# Designing a minibinder for a flavodoxin domain-containing protein

The target is a flavodoxin domain-containing protein from Lactococcus lactis.

Target sequence: MRTLIAYAGKTGNTAKCARKLAIHLNQVTLVDLNAEVVNPKDFDAVIVASPVYSHKFERSVGSFLKKYQEILQTKPFAAFVTMVEYDSFTKVIKKEIAEPLRKKAVAIANFGGEVNNSTPFN

Starting binder sequence: MRRRFIFNLRLPVRTDDGIRVLARALRLYRDGRSPEDIARYIERQRREIAREIVRRGEEDYRRR

All structures and binding outcomes here are computed predictions, and none has been measured.

## Trial 1: p.Phe5Ile/p.Leu9Gly/p.Ala23Glu

Q: In the binder's opening loop, Phe5 lies against target residues Ala105 to Ala107, and Leu9 grazes the target's Tyr86. Ala23, in helix 1, meets the target's His24. Is predicted binding stronger or weaker with p.Phe5Ile/p.Leu9Gly/p.Ala23Glu?

A: Weaker, with no reliable binding pose. Glycine may loosen the loop, or glutamate crowd the helix contact, but their effects cannot be separated.

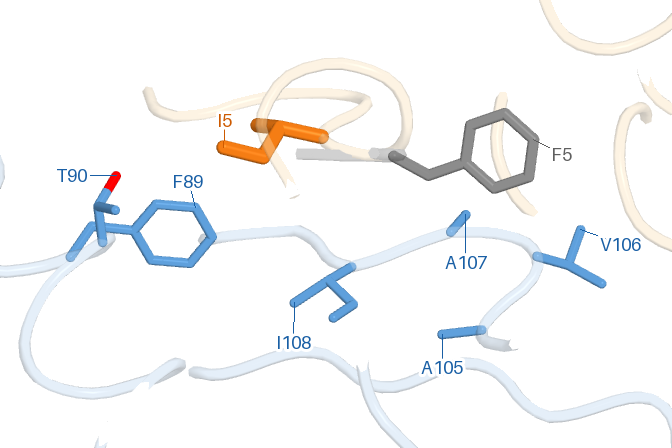
Close-up of p.Phe5Ile near target Ala105 to Ile108, with the old side chain gray, the new one orange and target residues blue. Here and below, any dashes link polar atoms that lie close in one sampled model; the text follows the consensus of the predictions, so the two can differ.

## Trial 2: p.Arg4Thr

Q: The binder's loop residue Arg4 rests on the target's Lys103. Would you expect p.Arg4Thr to destabilise the complex?

A: No, predicted stability stays about the same. Thr4 touches target Lys103 to Ala105 and hydrogen-bonds to the backbone of Lys104. Binder Phe5, however, loses its backbone bond to target Ile108, so gains and losses may cancel.

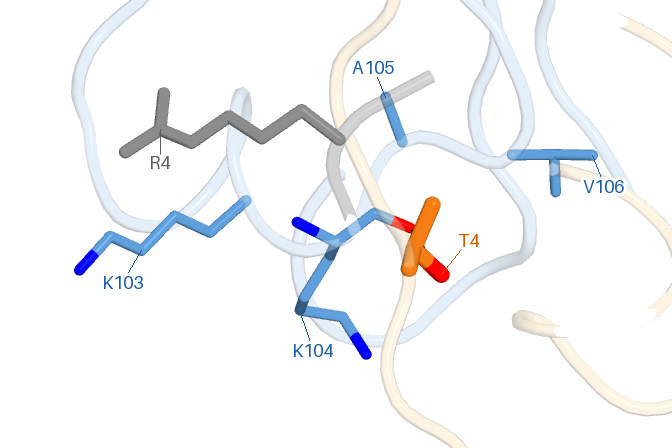
p.Arg4Thr beside target Lys103 to Val106, with the old binder laid onto the new pose.

## Trial 3: p.Arg30Leu

Q: Arg30, in the binder's helix 1, touches the target's Met1. Does p.Arg30Leu bring stronger predicted binding than the current lead's?

A: No, it roughly matches the lead. Leu30 keeps that contact and adds target Pro76, suitable company for a nonpolar side chain. The pose shifts and other contacts are traded, perhaps offsetting the addition.

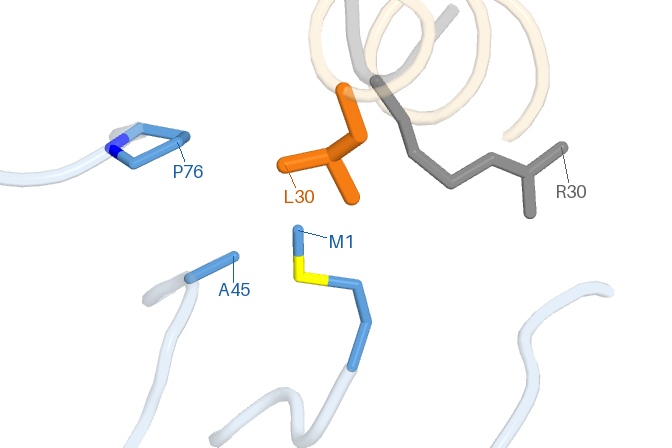
p.Arg30Leu with target Met1, Ala45 and Pro76.

## Trial 4: p.Ile6Leu/p.Phe7Ile/p.Ile38Glu

Q: The binder's Ile6 packs against target Phe89, while Phe7 covers target Ala109 and forms backbone hydrogen bonds with Ile108 and Asn110. Ile38, in helix 2, brushes target Val106. Would p.Ile6Leu/p.Phe7Ile/p.Ile38Glu be predicted to bind better or worse?

A: Worse, and the binder's placement becomes uncertain. A charge at position 38 could disturb nonpolar packing, though either loop mutation may contribute.

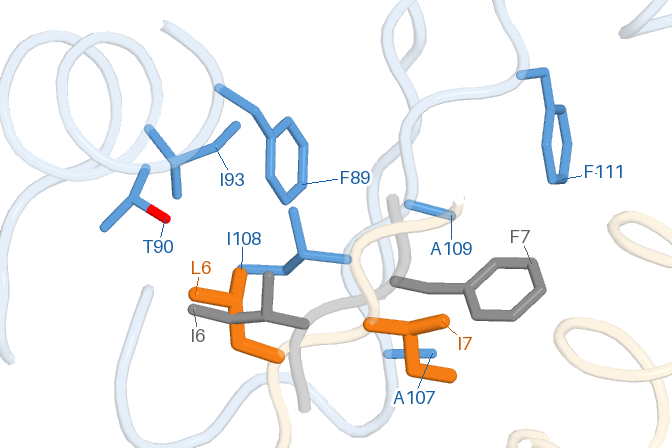
p.Ile6Leu and p.Phe7Ile near target Phe89, Ile108 and Ala109.

## Trial 5: p.Ile6Asp/p.Leu9Phe/p.Ala23Met

Q: Binder residues Ile6 and Ala23 contact the target's Phe89 and His24 respectively, and Leu9 skims its Tyr86. Would p.Ile6Asp/p.Leu9Phe/p.Ala23Met make the binder better?

A: Probably not; it looks worse, and no convincing complex is predicted. Both replacements of Ala23 so far are larger, hinting at limited room, but neither comes alone.

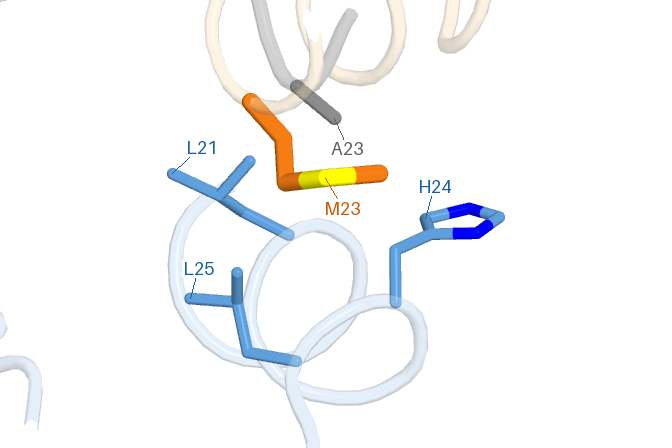
p.Ala23Met beside target Leu21, His24 and Leu25.

## Trial 6: p.Val13Ser/p.Asp16Tyr/p.Arg27Ser

Q: The binder's loop residue Val13 grazes target Tyr86 and Phe111. In helix 1, Asp16 forms a salt bridge with target Lys20, and Arg27 hydrogen-bonds to the backbone of target His24. Does p.Val13Ser/p.Asp16Tyr/p.Arg27Ser strengthen or weaken predicted binding?

A: Neither; it is about equal. In a shifted pose, Ser13 brushes target Val115, Tyr16 leans on Lys20, and Ser27 has no lasting partner. Binder Arg20 now meets His24. The lost polar links seem replaceable, perhaps because water competes for them.

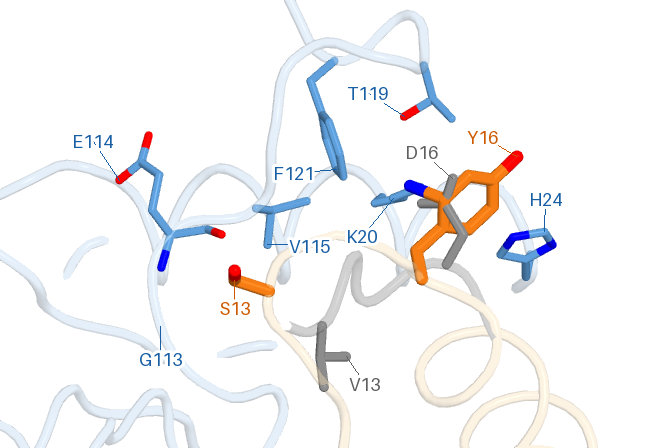
p.Val13Ser and p.Asp16Tyr near target Lys20, His24 and Val115.

## Trial 7: p.Pro12Lys/p.Leu26Ala

Q: The binder's loop residue Pro12 sits on target Val115, and Leu26 in helix 1 nestles among target Leu25, Ile47 and Val106. Would you expect p.Pro12Lys/p.Leu26Ala to destabilise the complex?

A: Yes, it is likely destabilised, and no dependable pose emerges. Alanine may leave that hydrophobic patch unfilled, while removing proline may make the loop floppier.

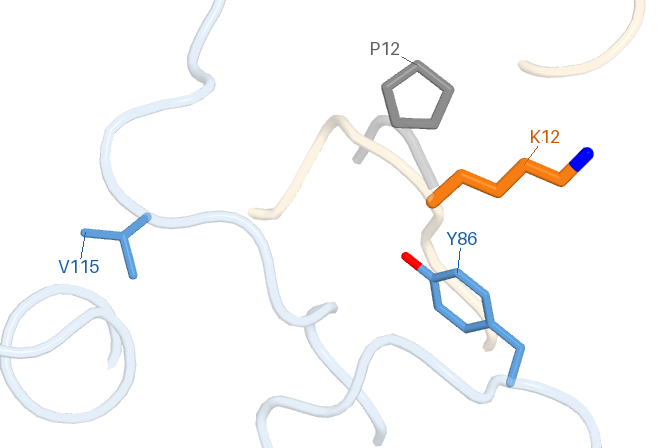
p.Pro12Lys near target Tyr86 and Val115.

## Trial 8: p.Arg14Ala

Q: Arg14, in the binder's loop, has no consistent contact with the target. Does p.Arg14Ala give stronger predicted binding?

A: No, it is about level with the current lead. Ala14 is equally unengaged, so this side chain probably matters little. The pose moves and gains contacts elsewhere, including binder Ile53 with target Phe121, without evident benefit.

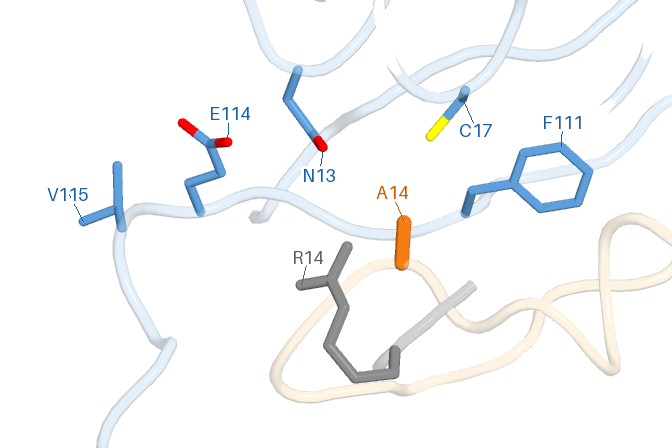
p.Arg14Ala with target Asn13, Cys17 and Phe111.

## Trial 9: p.Arg10Val/p.Asp16Gln

Q: The binder's loop residue Arg10 only skims target Tyr86, while Asp16 pairs with target Lys20. Is p.Arg10Val/p.Asp16Gln predicted to bind better or worse?

A: Neither; about the same. The binder shifts, Val10 lightly touches target Phe89 and Ile108, and Gln16 has no stable contact. Again the salt bridge appears dispensable.

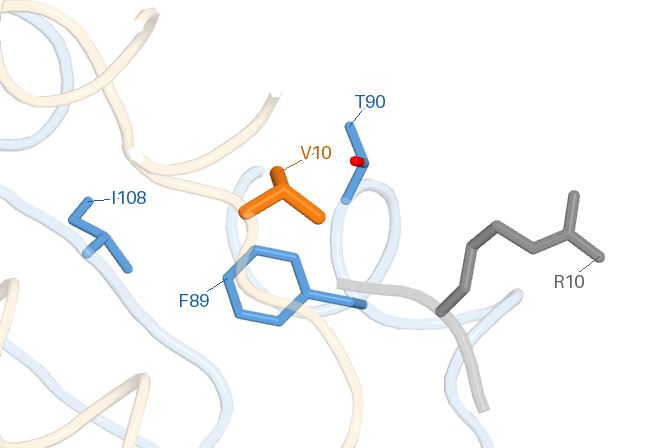
p.Arg10Val near target Phe89, Thr90 and Ile108, with the old binder laid onto the new pose.

## Trial 10: p.Leu9Ile

Q: The binder's Leu9 makes only glancing contact with target Tyr86. Would p.Leu9Ile make the binder better?

A: Probably not; the prediction looks unchanged. Ile9 packs against target Ala109 and forms a backbone bond with Ile108, while binder Phe5 loses its own. The loop seems to slide along the target's strand, exchanging one anchor for another.

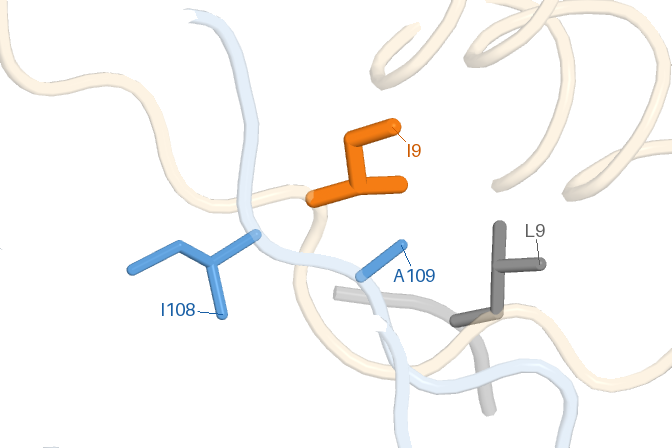
p.Leu9Ile beside target Ile108 and Ala109, with the old binder laid onto the new pose.

## Trial 11: p.Phe7Leu

Q: The binder's Phe7 lies over target Ala109, its backbone bonded to Ile108 and Asn110. Is predicted binding stronger or weaker with p.Phe7Leu?

A: Neither; about equal. In an altered pose, Leu7 retains only the Asn110 bond, and binder Phe5 also loses contacts. The aromatic ring appears optional, though the contacts do not explain why these losses cost so little.

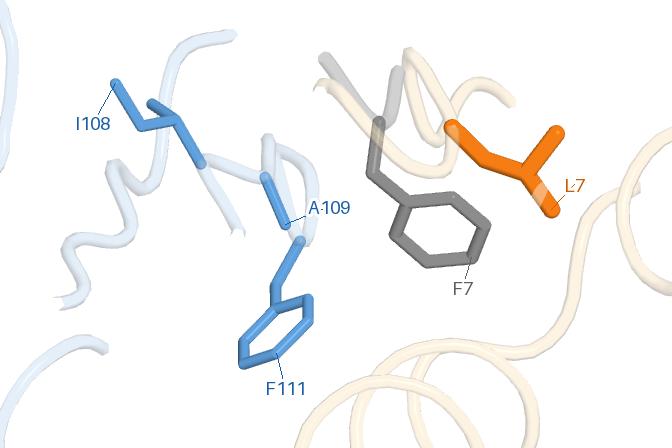
p.Phe7Leu with target Ile108, Ala109 and Phe111.

## Trial 12: p.Asp16Leu/p.Leu26Val

Q: In the binder's helix 1, Asp16 pairs with target Lys20, and Leu26 reaches target Leu25, Ile47 and Val106. Would you expect p.Asp16Leu/p.Leu26Val to destabilise the complex?

A: Yes, it is likely less stable, with no well-defined pose. Other replacements of Asp16 are tolerated, so suspicion falls on Val26, which is shorter and less suited to a helix. Neither mutation is tested alone.

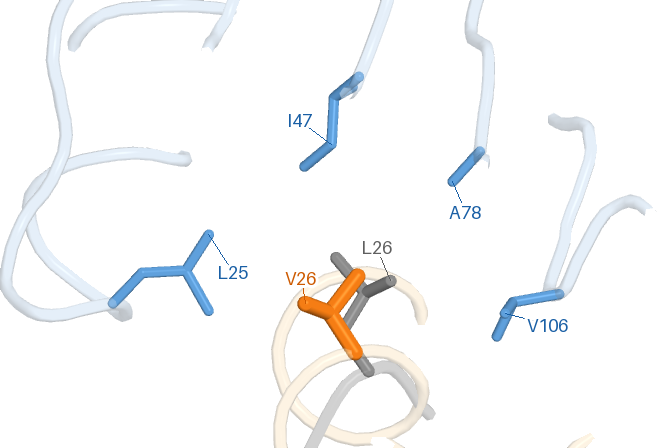
p.Leu26Val among target Leu25, Ile47, Ala78 and Val106.

## Trial 13: p.Leu11Ile

Q: The backbone of the binder's loop residue Leu11 hydrogen-bonds to target Tyr86. Does p.Leu11Ile bring stronger predicted binding?

A: No, it roughly matches the current lead. Ile11 holds no steady contact, suggesting that the bond contributes little.

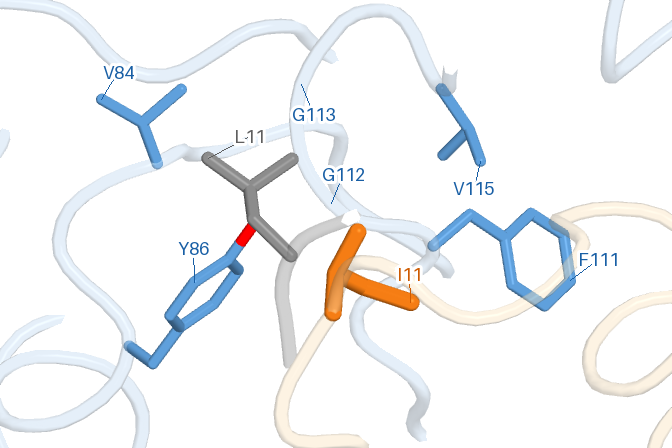
p.Leu11Ile near target Tyr86, Phe111 and Val115.

## Trial 14: p.Leu22Phe

Q: Leu22, in the binder's helix 1, packs against target Leu21, Phe80 and Phe111. Would p.Leu22Phe be predicted to bind better or worse?

A: Better, and it becomes the current lead. Phe22 keeps those partners and reaches the target's strands at Ala78, Ala79 and Ala107 to Ala109. The small alanines probably leave a hollow that the ring fills more fully. The gain comes despite a shift that costs binder Phe5 and Ile6 some contacts.

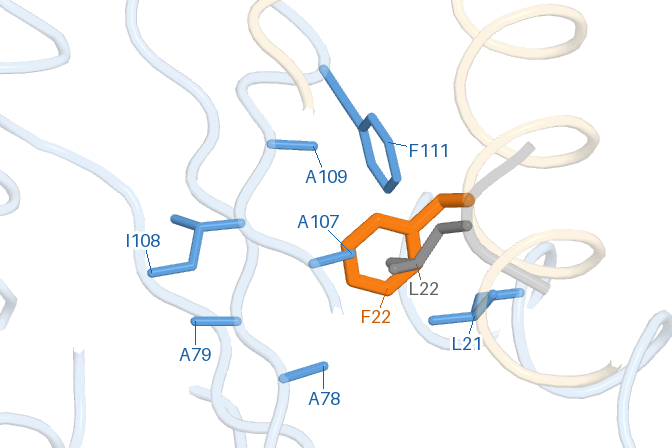
p.Leu22Phe among target Leu21, Ala78, Ala107, Ala109 and Phe111.

## Trial 15: p.Phe5Lys/p.Thr15Ala/p.Gly18Leu

Q: In the current lead, Phe5 has no firm contact. In helix 1, Thr15 hydrogen-bonds to target Asn117 and the backbone of Phe111, which Gly18 only grazes. Would p.Phe5Lys/p.Thr15Ala/p.Gly18Leu make the binder better?

A: Probably, yes; predicted binding improves, and all three mutations join the lead. Lys5 touches target Val106 and bonds to Ile108 through its backbone, while binder Phe7 regains its strand bonds. Ala15 meets target Asn117 and makes a backbone bond with Asn116, and Leu18 packs against Phe111. Replacing glycine may both steady the helix and bury more nonpolar surface, but the credit belongs to the set.

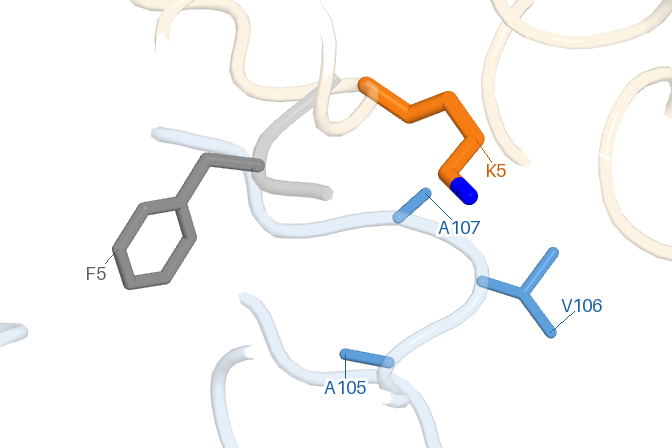
p.Phe5Lys near target Ala105 to Ala107, with the old binder laid onto the new pose.

## Trial 16: p.Phe7Trp/p.Ala15Phe/p.Phe22Met

Q: The binder's Phe7 runs along target Ile108 to Asn110, Ala15 adjoins target Asn116 and Asn117, and Phe22 occupies the alanine-lined hollow. Is predicted binding stronger or weaker with p.Phe7Trp/p.Ala15Phe/p.Phe22Met?

A: Much weaker, with no trustworthy pose. Bulk at positions 7 and 15 may obstruct close backbone approaches, and flexible methionine may fill the hollow less well than a ring.

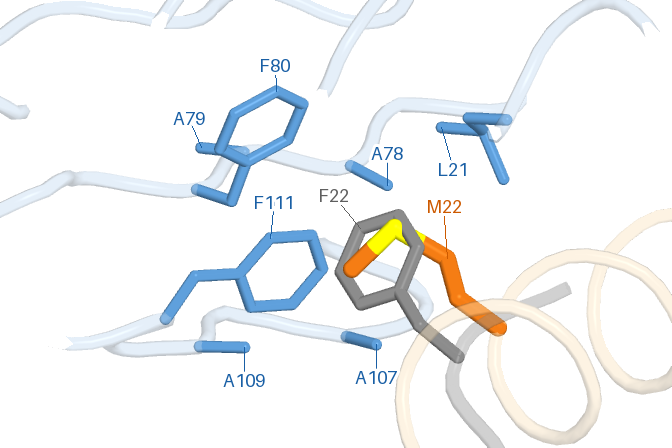
p.Phe22Met among target Leu21, Ala78, Phe80, Ala109 and Phe111.

## Trial 17: p.Phe7Leu/p.Leu26Met

Q: The binder's Phe7 covers target Ala109 between its backbone bonds, and Leu26 contacts target Leu25, Ile47 and Val106. Would you expect p.Phe7Leu/p.Leu26Met to destabilise the complex?

A: No, it is likely stabilised, and this becomes the current lead. Leu7 preserves the old contacts, while Met26 trades Leu25 for target Ala78. Binder Phe22 gains target Ile47, and binder Met1 gains target Thr90 and Ile93. Methionine's reach may help, since p.Phe7Leu alone is neutral in trial 11, but that test uses an earlier lead.

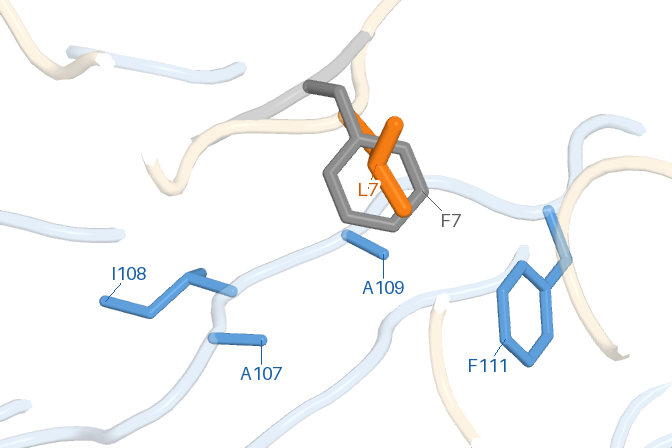
p.Phe7Leu beside target Ala107 to Ala109 and Phe111.

## Trial 18: p.Ile19Asn/p.Phe22Val

Q: In helix 1, the binder's Ile19 packs against target Cys17, Lys20, Leu21 and Phe111, beside Phe22 in its hollow. Does p.Ile19Asn/p.Phe22Val bring stronger predicted binding?

A: No, it weakens greatly, and the binder cannot be placed reliably. Polar asparagine probably suits this greasy surface poorly, and valine likely leaves a cavity. Their separate costs are unknown.

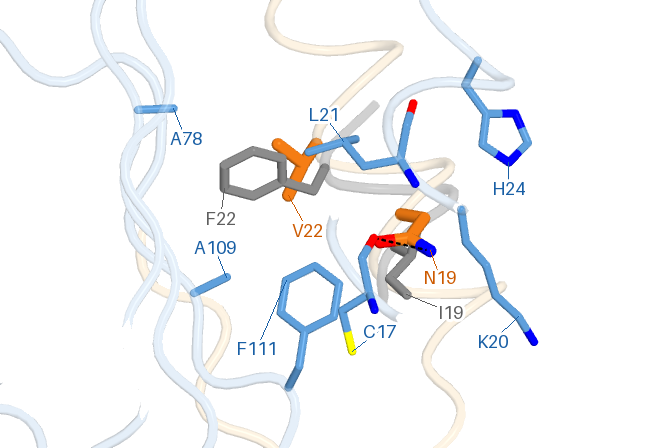
p.Ile19Asn and p.Phe22Val near target Cys17, Leu21, Ala78 and Phe111.

## Trial 19: p.Ile6Glu

Q: The binder's loop residue Ile6 now contacts target Phe89 and Ile108. Is p.Ile6Glu predicted to bind better or worse?

A: Neither; about the same, so the lead stays. Glu6 still touches Phe89 and hydrogen-bonds to target Thr90, perhaps compensating for lost packing on Ile108 and between binder Met1 and target Ile93. An acid can fit here, so charge alone may not explain trial 5.

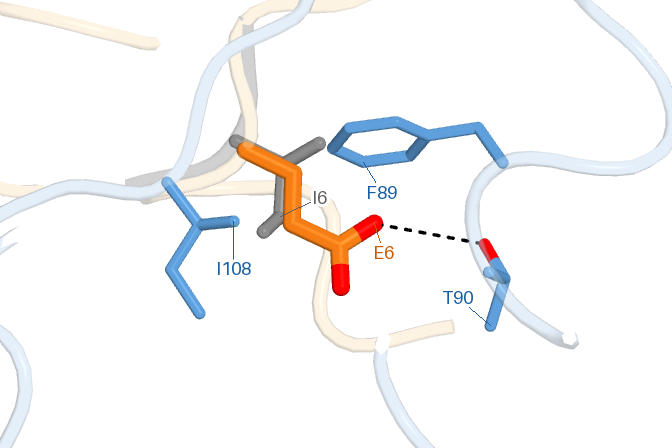
p.Ile6Glu with target Phe89, Thr90 and Ile108.

## The best design

The best design, from trial 17, carries p.Phe5Lys/p.Phe7Leu/p.Thr15Ala/p.Gly18Leu/p.Leu22Phe/p.Leu26Met. It is predicted to bind far better than the start, with a confidently modelled interface.

Final binder sequence: MRRRKILNLRLPVRADDLIRVFARAMRLYRDGRSPEDIARYIERQRREIAREIVRRGEEDYRRR

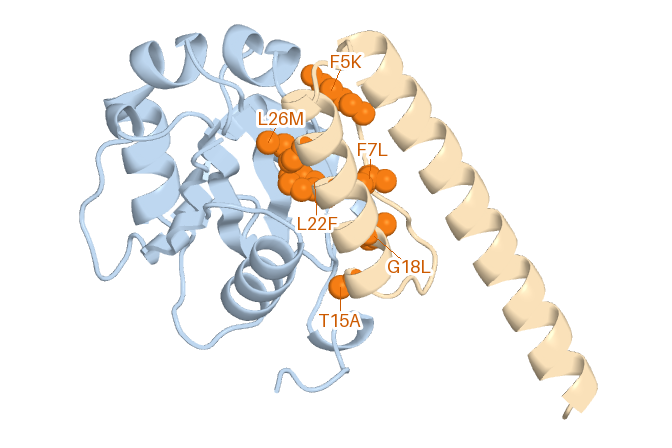
The whole final complex, with the target pale blue, the binder pale orange and side chains that differ from the start as orange spheres.

## What this target wants from a binder

The predictions favor a hydrophobic face on the binder's helix 1. The clearest preference is phenylalanine at position 22, filling the hollow around target Ala78, Ala107 and Ala109. Flanking it are Leu18 and Ile19 against target Phe111, and a long nonpolar side chain such as Met26 against target Ile47 and Val106.

They also favor a loop whose backbone pairs with target Ile108 and Asn110, with lysine at binder position 5 and leucine or phenylalanine at 7. Positions 4, 6, 14, 16, 27 and 30 accept substitutions, though none of these improves predicted binding.

The changes to avoid are shorter side chains at binder positions 22 and 26, a polar one at 19, and added bulk at 7, 15 and 23. These cautions are tentative, because each comes from mutations made in combination.